Researcher: The target is a serine/threonine protein kinase from Streptomyces.

Target sequence: MALAVAGTLLAAAGAVYWFDVPDGDDGDAGAYRPGYARTKLTAPDSGYEFDLEAGQVVPADTAAWYLAREGRAFVPSEASDVHLPDGAEPTAAACERGIGTRPVTALPFSALGERRPFCVRSPDHRRIAVVRLLDAPADGSVTILVDQYRRG

Starting minibinder: QSEEEEIDQEIEEDYQRMLARMQQRIQQLEQQLQQAQQQGASDAEIQLLQLQIRLAKVKVERYKRRLVTQYPQRQRQYRRRRQRQRQQ

The predicted pose of the binder on its target:
Amino acid sequence: MALAVAGTLLAAAGAVYWFDVPDGDDGDAGAYRPGYARTKLTAPDSGYEFDLEAGQVVPADTAAWYLAREGRAFVPSEASDVHLPDGAEPTAAACERGIGTRPVTALPFSALGERRPFCVRSPDHRRIAVVRLLDAPADGSVTILVDQYRRG
Amino acid sequence: QSEEEEIDQEIEEDYQRMLARMQQRIQQLEQQLQQAQQQGASDAEIQLLQLQIRLAKVKVERYKRRLVTQYPQRQRQYRRRRQRQRQQ
């Protein structure tokens, strides 16, 4: 007898659940401001990593907030968080929300084609990097594009 | 205890807490893999979980290595943190 609109209720319940999740902001300013932008970085091999705070390529195991790699996958800092958003142009706020609700721990290069962005949050939660894989040819080099945002 | 011993103890405690969180994440992923295998998940889903577990373990080993290479920098960071807390 009460078969109507079950699908509609599930969609609404999903949306309500979504709003109950904190955005990872505990009453600070909450707004993100641009840091460095459109910064292209090339690591020549896995002996190098990307320093996401400075926007530079450095030797492996030297940066505090980094994106390193293992084979054909990225390995972020141990205390950083990662999210692979659905959209092509995530805002830093959308990154923060996705990190809180749908984090990932693996970023194979096969998931990052067509310059798909992914989000990396710093361990102190004050910065977000939006990263795109531009090129990973057979010679072992990797090129990324990074837009960094800082909490203000 | 001296201030340097207290700083080293704080670093060790934070380090052990982070290791425990990373190991807990690995355990969660291993449980997810077991459930996916029991439920007949696709080969692609199983391969992704296996990759996630492998990379989480690499992350643990990188974290251990970085503590050694970045220890003086970490001591300076903790010393500054204690100084701010004393001035409040």
């Amino acid at each position: 007898m009460a078969l109507a609109v079950a699908g509609t209720l599930l969609a609404a319940a999903g949306a309500v659940y979504w709003f109950d999740v904190p955005d990872g902001d505990d009453g600070d300013a909450g707004a993100y401001r641009p840091g460095y932008a459109r910064t292209k970085l090339t690591a020549p091999d896995s002996g190098y990593e990307f320093d996401l705070e400075a926007g530079q390529v450095v030797p492996a195991d030297t940066a505090a907030w980094y994106l390193a790699r293992e084979g054909r996958a990225f390995v972020p800092s141990e205390a950083s968080d990662v999210h692979l958003p659905d959209g092509a142009e995530p805002t830093a706020a959308a990154c923060e929300r996705g990190i809180g609700t749908r984090p990932v721990t693996a970023l194979p290069f096969s998931a990052l084609g067509e310059r798909r962005p992914f989000c990396v949050r710093s361990p102190d939660h004050r910065r977000i990097a939006v990263v795109r894989l531009l090129d990973a040819p057979a010679d072992g080099s990797v090129t990324i594009l990074v837009d960094q945002y800082r909490r203000g | 205890q001296s201030e340097e011993e207290e700083i080293d103890q704080e670093i060790e405690e934070d380090y052990q807490r982070m290791l425990a969180r990373m190991q807990q994440r690995i355990q969660q992923l291993e449980q997810q893999l077991q459930q996916a295998q029991q439920q007949g998940a696709s080969d692609a889903e199983i391969q992704l979980l296996q990759l996630q577990i492998r990379l989480a373990k690499v992350k643990v080993e990188r974290y251990k290595r970085r503590l050694v290479t970045q220890y003086p920098q970490r001591q300076r960071q903790y010393r500054r943190r204690r100084q701010r807390q004393r001035q409040q």

All structures and outcomes here are a structural model's predictions, plausible but untested by experiment. What does R25M/L48V do to the binder?

Modeller: Predicted affinity hardly moves, so the starting design stays. Binder position 25 trades contact with target T105 for W18, and neither leucine nor valine at 48 finds a steady partner. The binder shifts, losing its Q52 contact with target A106 and its K59 hydrogen bond to the target's S77 backbone.

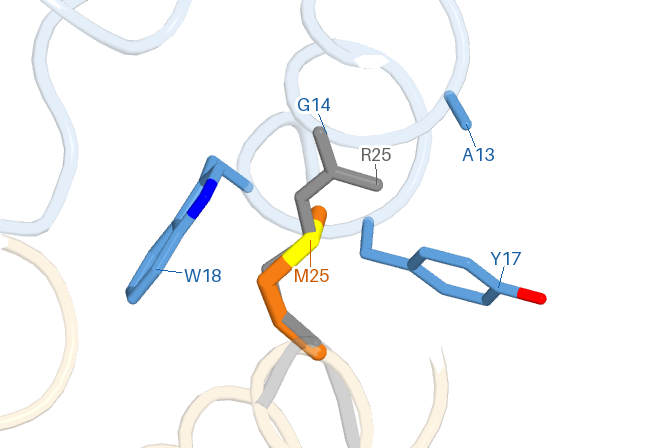
R25M near target Y17 and W18, old binder overlaid on the new pose, with the old side chain gray, the new orange and target residues blue. Here and below, any dashes link polar atoms that lie close in one sampled model; some don't hold up in repeat predictions, and the text doesn't count them.

Researcher: What about Q52R/Y63R?

Modeller: The design is predicted to bind far more weakly. Binder Q52 lay against target A106, and Y63 against target E78. The variant has no reliable placement, so its contacts are unknown and either edit could be responsible.

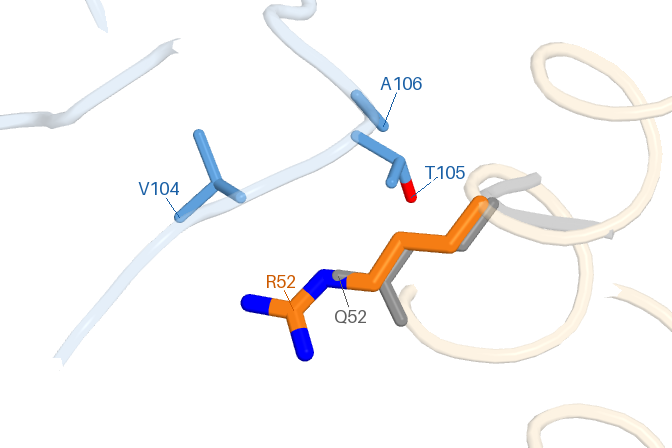
Q52R overlaid on the earlier pose, beside target V104, T105 and A106.

Researcher: And R65Y/R66P?

Modeller: Predicted affinity falls sharply, with no clear binding position. Both arginines formed salt bridges with target D61, and R66 also paired with target E49 and hydrogen-bonded to target Y66 and the A63 backbone. Removing positive charge from this acidic patch probably hurts, and proline may also disrupt the second helix.

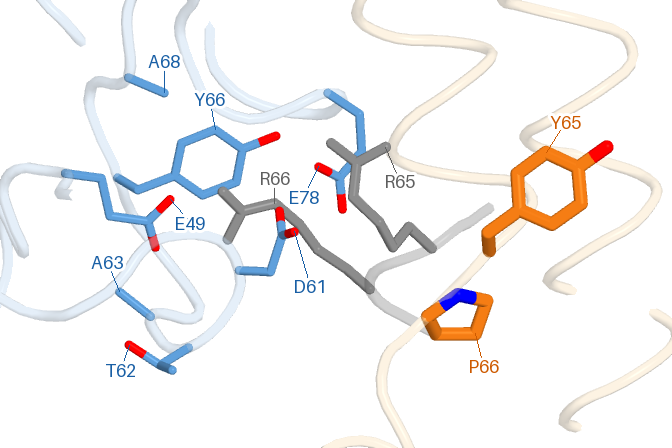
R65Y/R66P overlaid on the earlier pose, near target E49, D61 and Y66.

Researcher: How does T69R/Q70N fare?

Modeller: The modelled interaction is about as strong, and the edits are not kept. Binder R69 gains a salt bridge with target D61 and bonds to the A60 backbone instead of D61's. The shorter N70 loses glutamine's hydrogen bonds to the target's T62 and A63 backbone, and a shift costs contacts at binder Q52 and K59. Gains and losses may cancel.

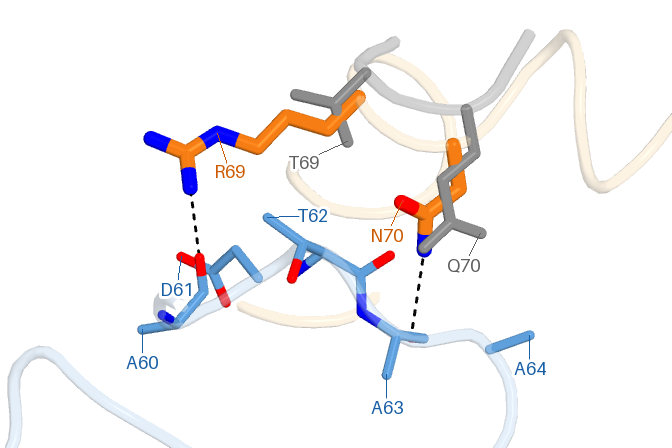
T69R/Q70N beside target residues A60 to A64.

Researcher: What happens with L51Y/V58K?

Modeller: The modelled interaction gets much weaker. Binder L51 rested on target P108, and V58 on target E70. The variant cannot be placed with confidence. Tyrosine may be too bulky, or lysine may fit poorly despite the nearby acid.

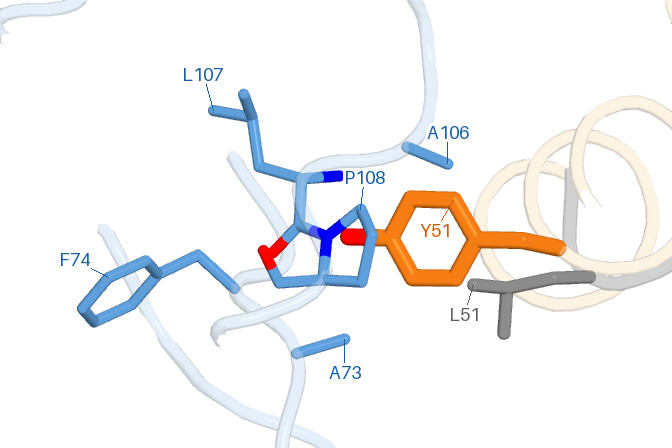
L51Y overlaid on the earlier pose, near target A73, A106 and P108.

Researcher: And L51M/Q52M/R62G?

Modeller: Predicted affinity rises, making this the best design so far. Binder M51 keeps leucine's contact with target P108, while M52 only grazes target T105 and A106. G62 gives up salt bridges with target D61 and E70 and a backbone hydrogen bond, while binder K59 gains a bond to the target's P76 backbone. These contacts do not readily explain the gain, and all three edits carry forward together.

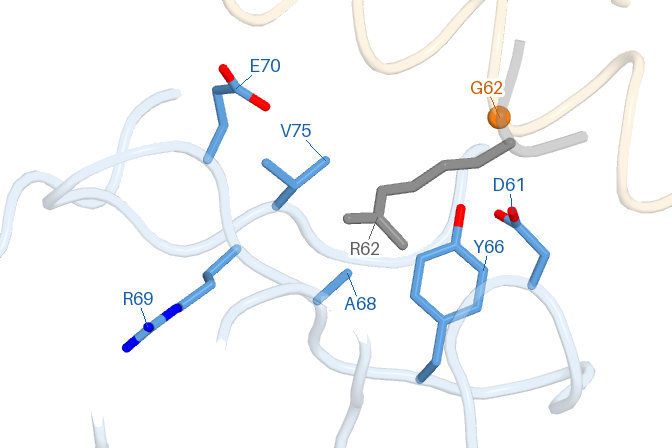
R62G near target D61, R69 and E70.

Researcher: What does R54Y do on that background?

Modeller: It is predicted to bind far more weakly. Binder R54 formed a salt bridge with target E70, and the tyrosine variant has no dependable pose. That charge pair may matter in this particular arrangement.

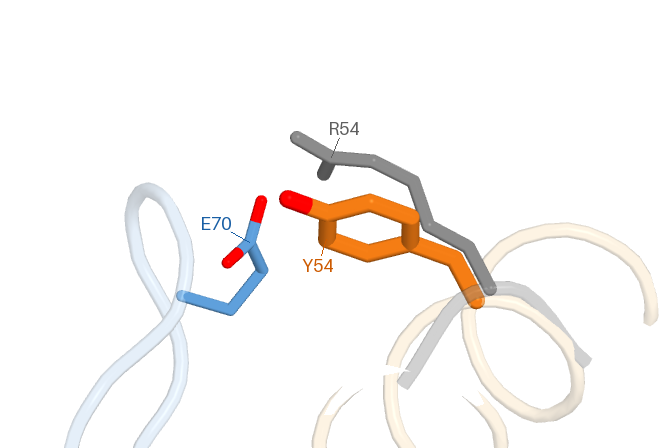
R54Y overlaid on the earlier pose, beside target E70.

Researcher: What about M18F, in the first helix?

Modeller: The modelled interaction gets stronger, and F18 joins the best design so far. Like methionine, it lies against target E78, but the binder shifts. Its M22 moves from target E78 to T105, its M52 reaches target P108, and its K59 bonds to the target backbone at T105 instead of P76. The rigid ring may help by reseating both helices.

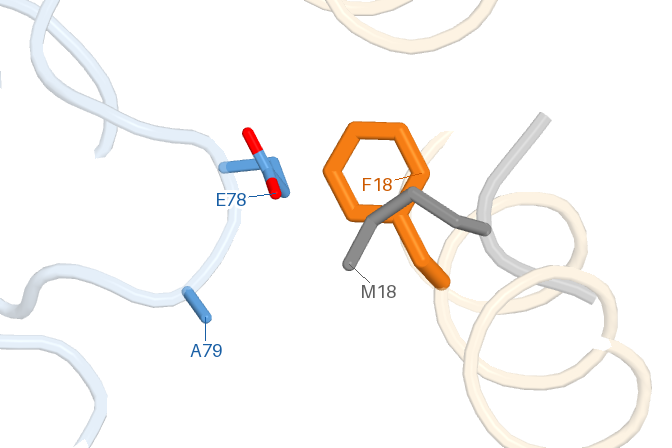
M18F beside target E78 and A79.

Researcher: And S42L/E45F/K59L?

Modeller: Predicted affinity falls steeply, leaving the placement uncertain. Binder S42, in the loop, and E45 had no steady partners, whereas K59 lay across target V75 and E78 and bonded to the T105 backbone. Leucine cannot make that bond, so K59L is the likeliest cause, though it is not isolated.

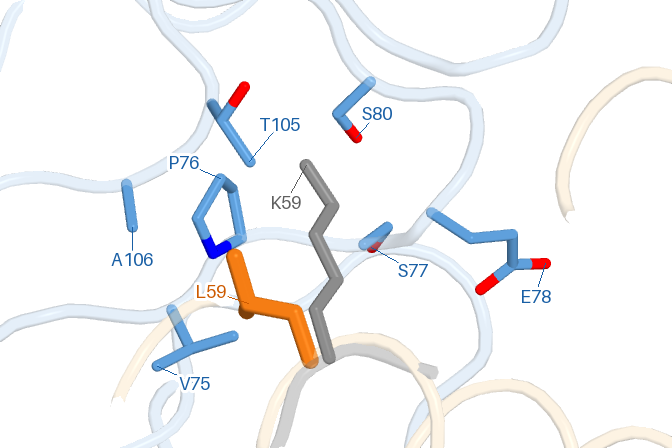
K59L overlaid on the earlier pose, near target V75, E78 and T105.

Researcher: How does L48D/M51Y do?

Modeller: This design is predicted to bind much more weakly and has no settled pose. Binder L48 and M51 both touched target P108, whose nonpolar ring would be a poor partner for aspartate. Both designs with Y51 fare badly, but each carries another edit.

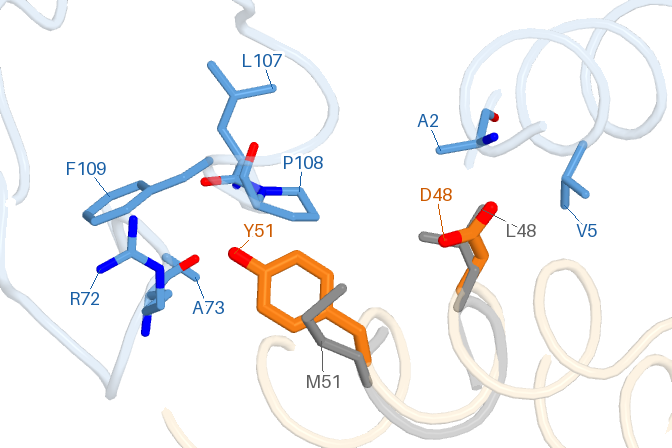
L48D/M51Y overlaid on the earlier pose, near target A73, P108 and F109.

Researcher: What about Q70N alone?

Modeller: Predicted affinity is essentially unchanged, so Q70 stays. Its hydrogen bond to the target backbone moves from A63 to D61, and binder R84 gains a salt bridge with target D124. Either amide seems to suit this loop.

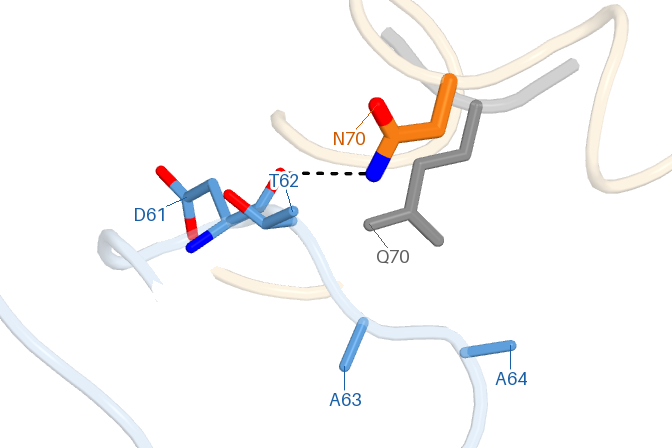
Q70N beside target residues D61 to A64.

Researcher: And R54V/R66F?

Modeller: The modelled interaction becomes far weaker, with no trustworthy placement. Binder R54 has no steady contact in the best design so far, while R66 still ties together target E49, D61, A63 and Y66. Phenylalanine offers neither the charge nor the hydrogen bonds, which points to R66F without proving it.

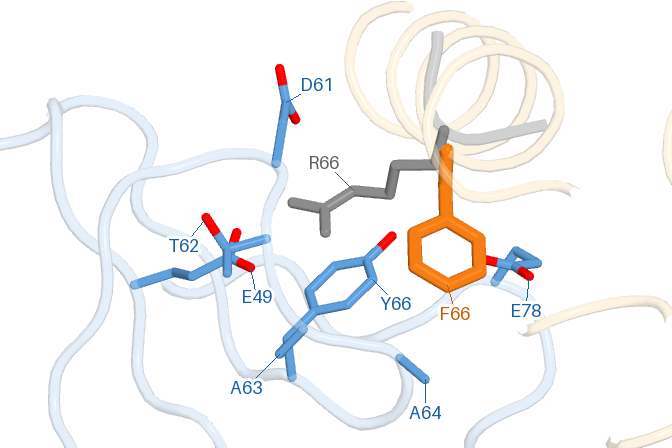
R66F overlaid on the earlier pose, near target E49, D61, A63 and Y66.

Researcher: What does R54Y/Q77R do?

Modeller: It is predicted to bind more tightly and becomes the best design so far. Binder Y54 rests against target E70 and hydrogen-bonds to it, while R77 settles on target A64, which glutamine only brushed. Earlier, R54Y removed a salt bridge; here, after M18F, it replaces an unengaged arginine. That may explain the reversal, though Q77R could also contribute.

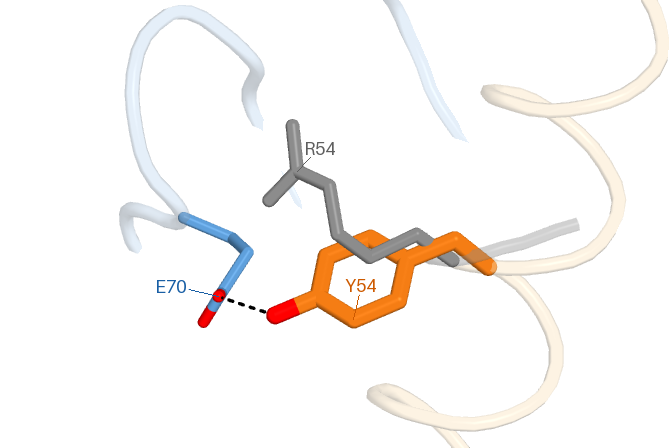
R54Y beside target E70.

Researcher: How does R25M fare now?

Modeller: Predicted affinity falls. Binder R25 now has a salt bridge with target D20 and a hydrogen bond to the Y17 backbone. Methionine loses both and meets target T105 as the binder shifts. The starting arginine lacked those bonds, which may be why replacing it was tolerated then.

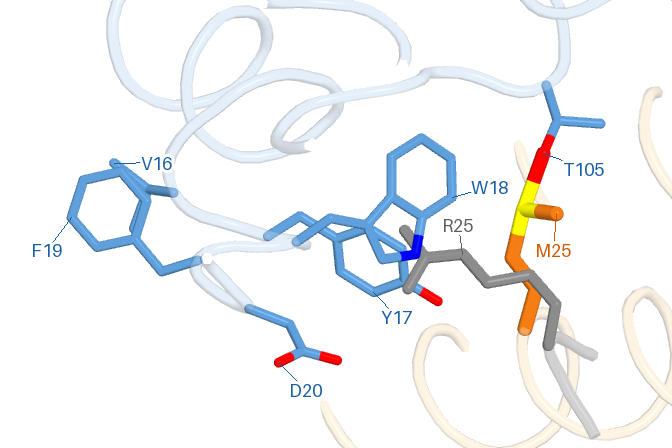
R25M near target Y17, D20 and T105.

Researcher: And L49M?

Modeller: The modelled interaction holds about level, so L49 stays. Both nonpolar side chains lie against target Y17. Binder R25 gains a hydrogen bond to target T105, without evident benefit.

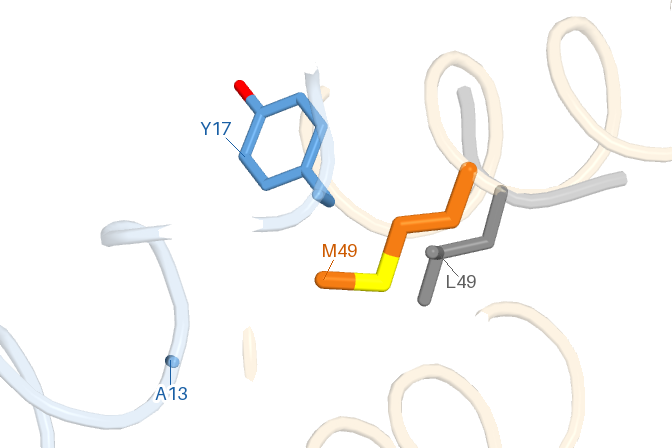
L49M beside target A13 and Y17.

Researcher: What about Y63R/R77Q?

Modeller: Predicted affinity drops a long way, and no clear pose emerges. Binder Y63 contacted target E78, and R77 target A64. Both designs containing Y63R do badly, hinting that the ring suits this spot better than a positive charge, though neither isolates the edit.

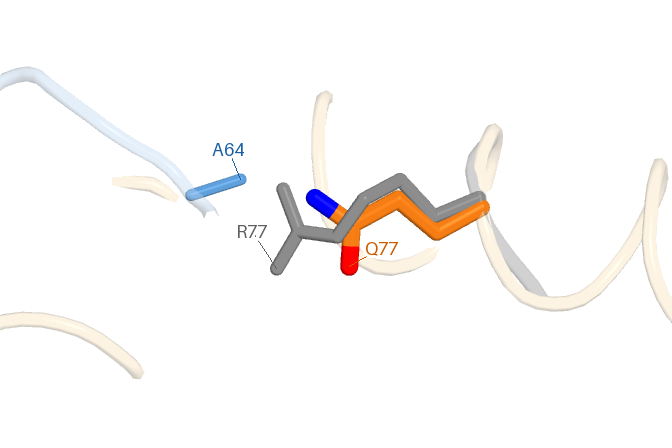
R77Q overlaid on the earlier pose, beside target A64.

Researcher: And L48G/R84H?

Modeller: The design is predicted to bind far more weakly, in a different pose. Binder L48 nestled against target Y17 and W18; glycine loses those contacts and may loosen the helix. At 84, an arginine near the like-charged target R126 becomes a histidine touching target T62, but any relief of repulsion seems insufficient.

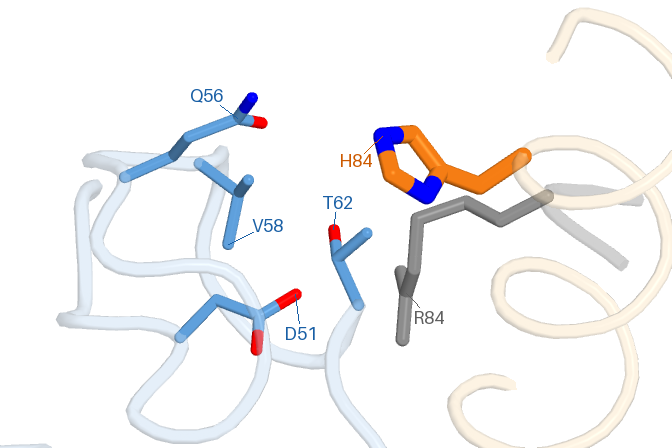
R84H near target V58 and T62, with the old binder overlaid on the new pose.

Researcher: What happens with M51F/K59H?

Modeller: The modelled interaction weakens greatly, and the placement is unreliable. Binder M51 only skimmed target P108, but K59 spanned target V75, P76 and E78 and bonded to the T105 backbone. Shorter, mostly neutral histidine probably cannot do the same, though a bulky ring at 51 may also hurt.

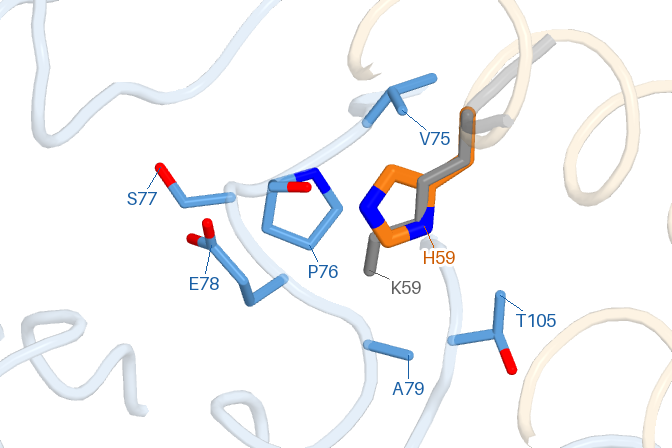
K59H overlaid on the earlier pose, near target V75, P76, E78 and T105.

Researcher: Which design is best overall?

Modeller: M18F/L51M/Q52M/R54Y/R62G/Q77R, which is predicted to bind far more tightly than the start, with a confidently modelled interface.

Final sequence: QSEEEEIDQEIEEDYQRFLARMQQRIQQLEQQLQQAQQQGASDAEIQLLQMMIYLAKVKVEGYKRRLVTQYPQRQRRYRRRRQRQRQQ

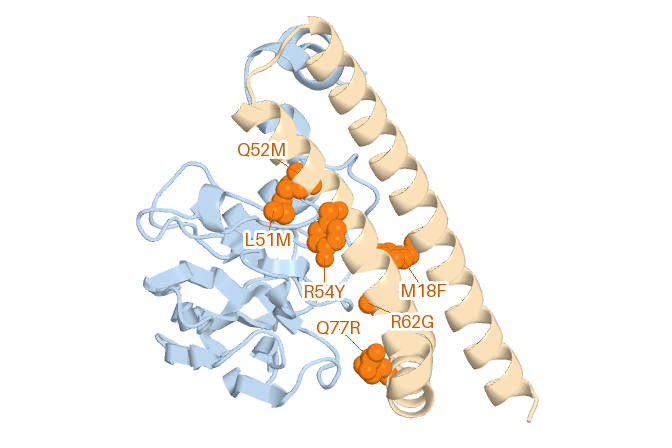
The final complex, target pale blue and binder pale orange, with side chains that differ from the start as orange spheres.

Researcher: What does this target want from a binder?

Modeller: The predictions favor arginines at its acidic patches: binder R65 and R66 at target D61, R66 also at E49, and binder R21 and R25 at target D23 and D20. They also favor lysine at 59, long enough to cross target V75 and P76 and bond to the T105 backbone.

For packing, they favor aromatic binder F18 and Y63 against target E78, and nonpolar binder L48, L49, M52 and L55 across target Y17, W18 and P108. Binder Y54 suits target E70, but only in the design that also has F18 and R77. Binder position 49 tolerates methionine and 70 asparagine, and R62 proves dispensable alongside M51 and M52.

The predictions argue against replacing binder K59, Y63, R66 or an engaged R25, against aromatic rings at 51, and against aspartate or glycine at 48. Most of those warnings rest on combined edits, and any edit should be weighed against the contacts in the current pose.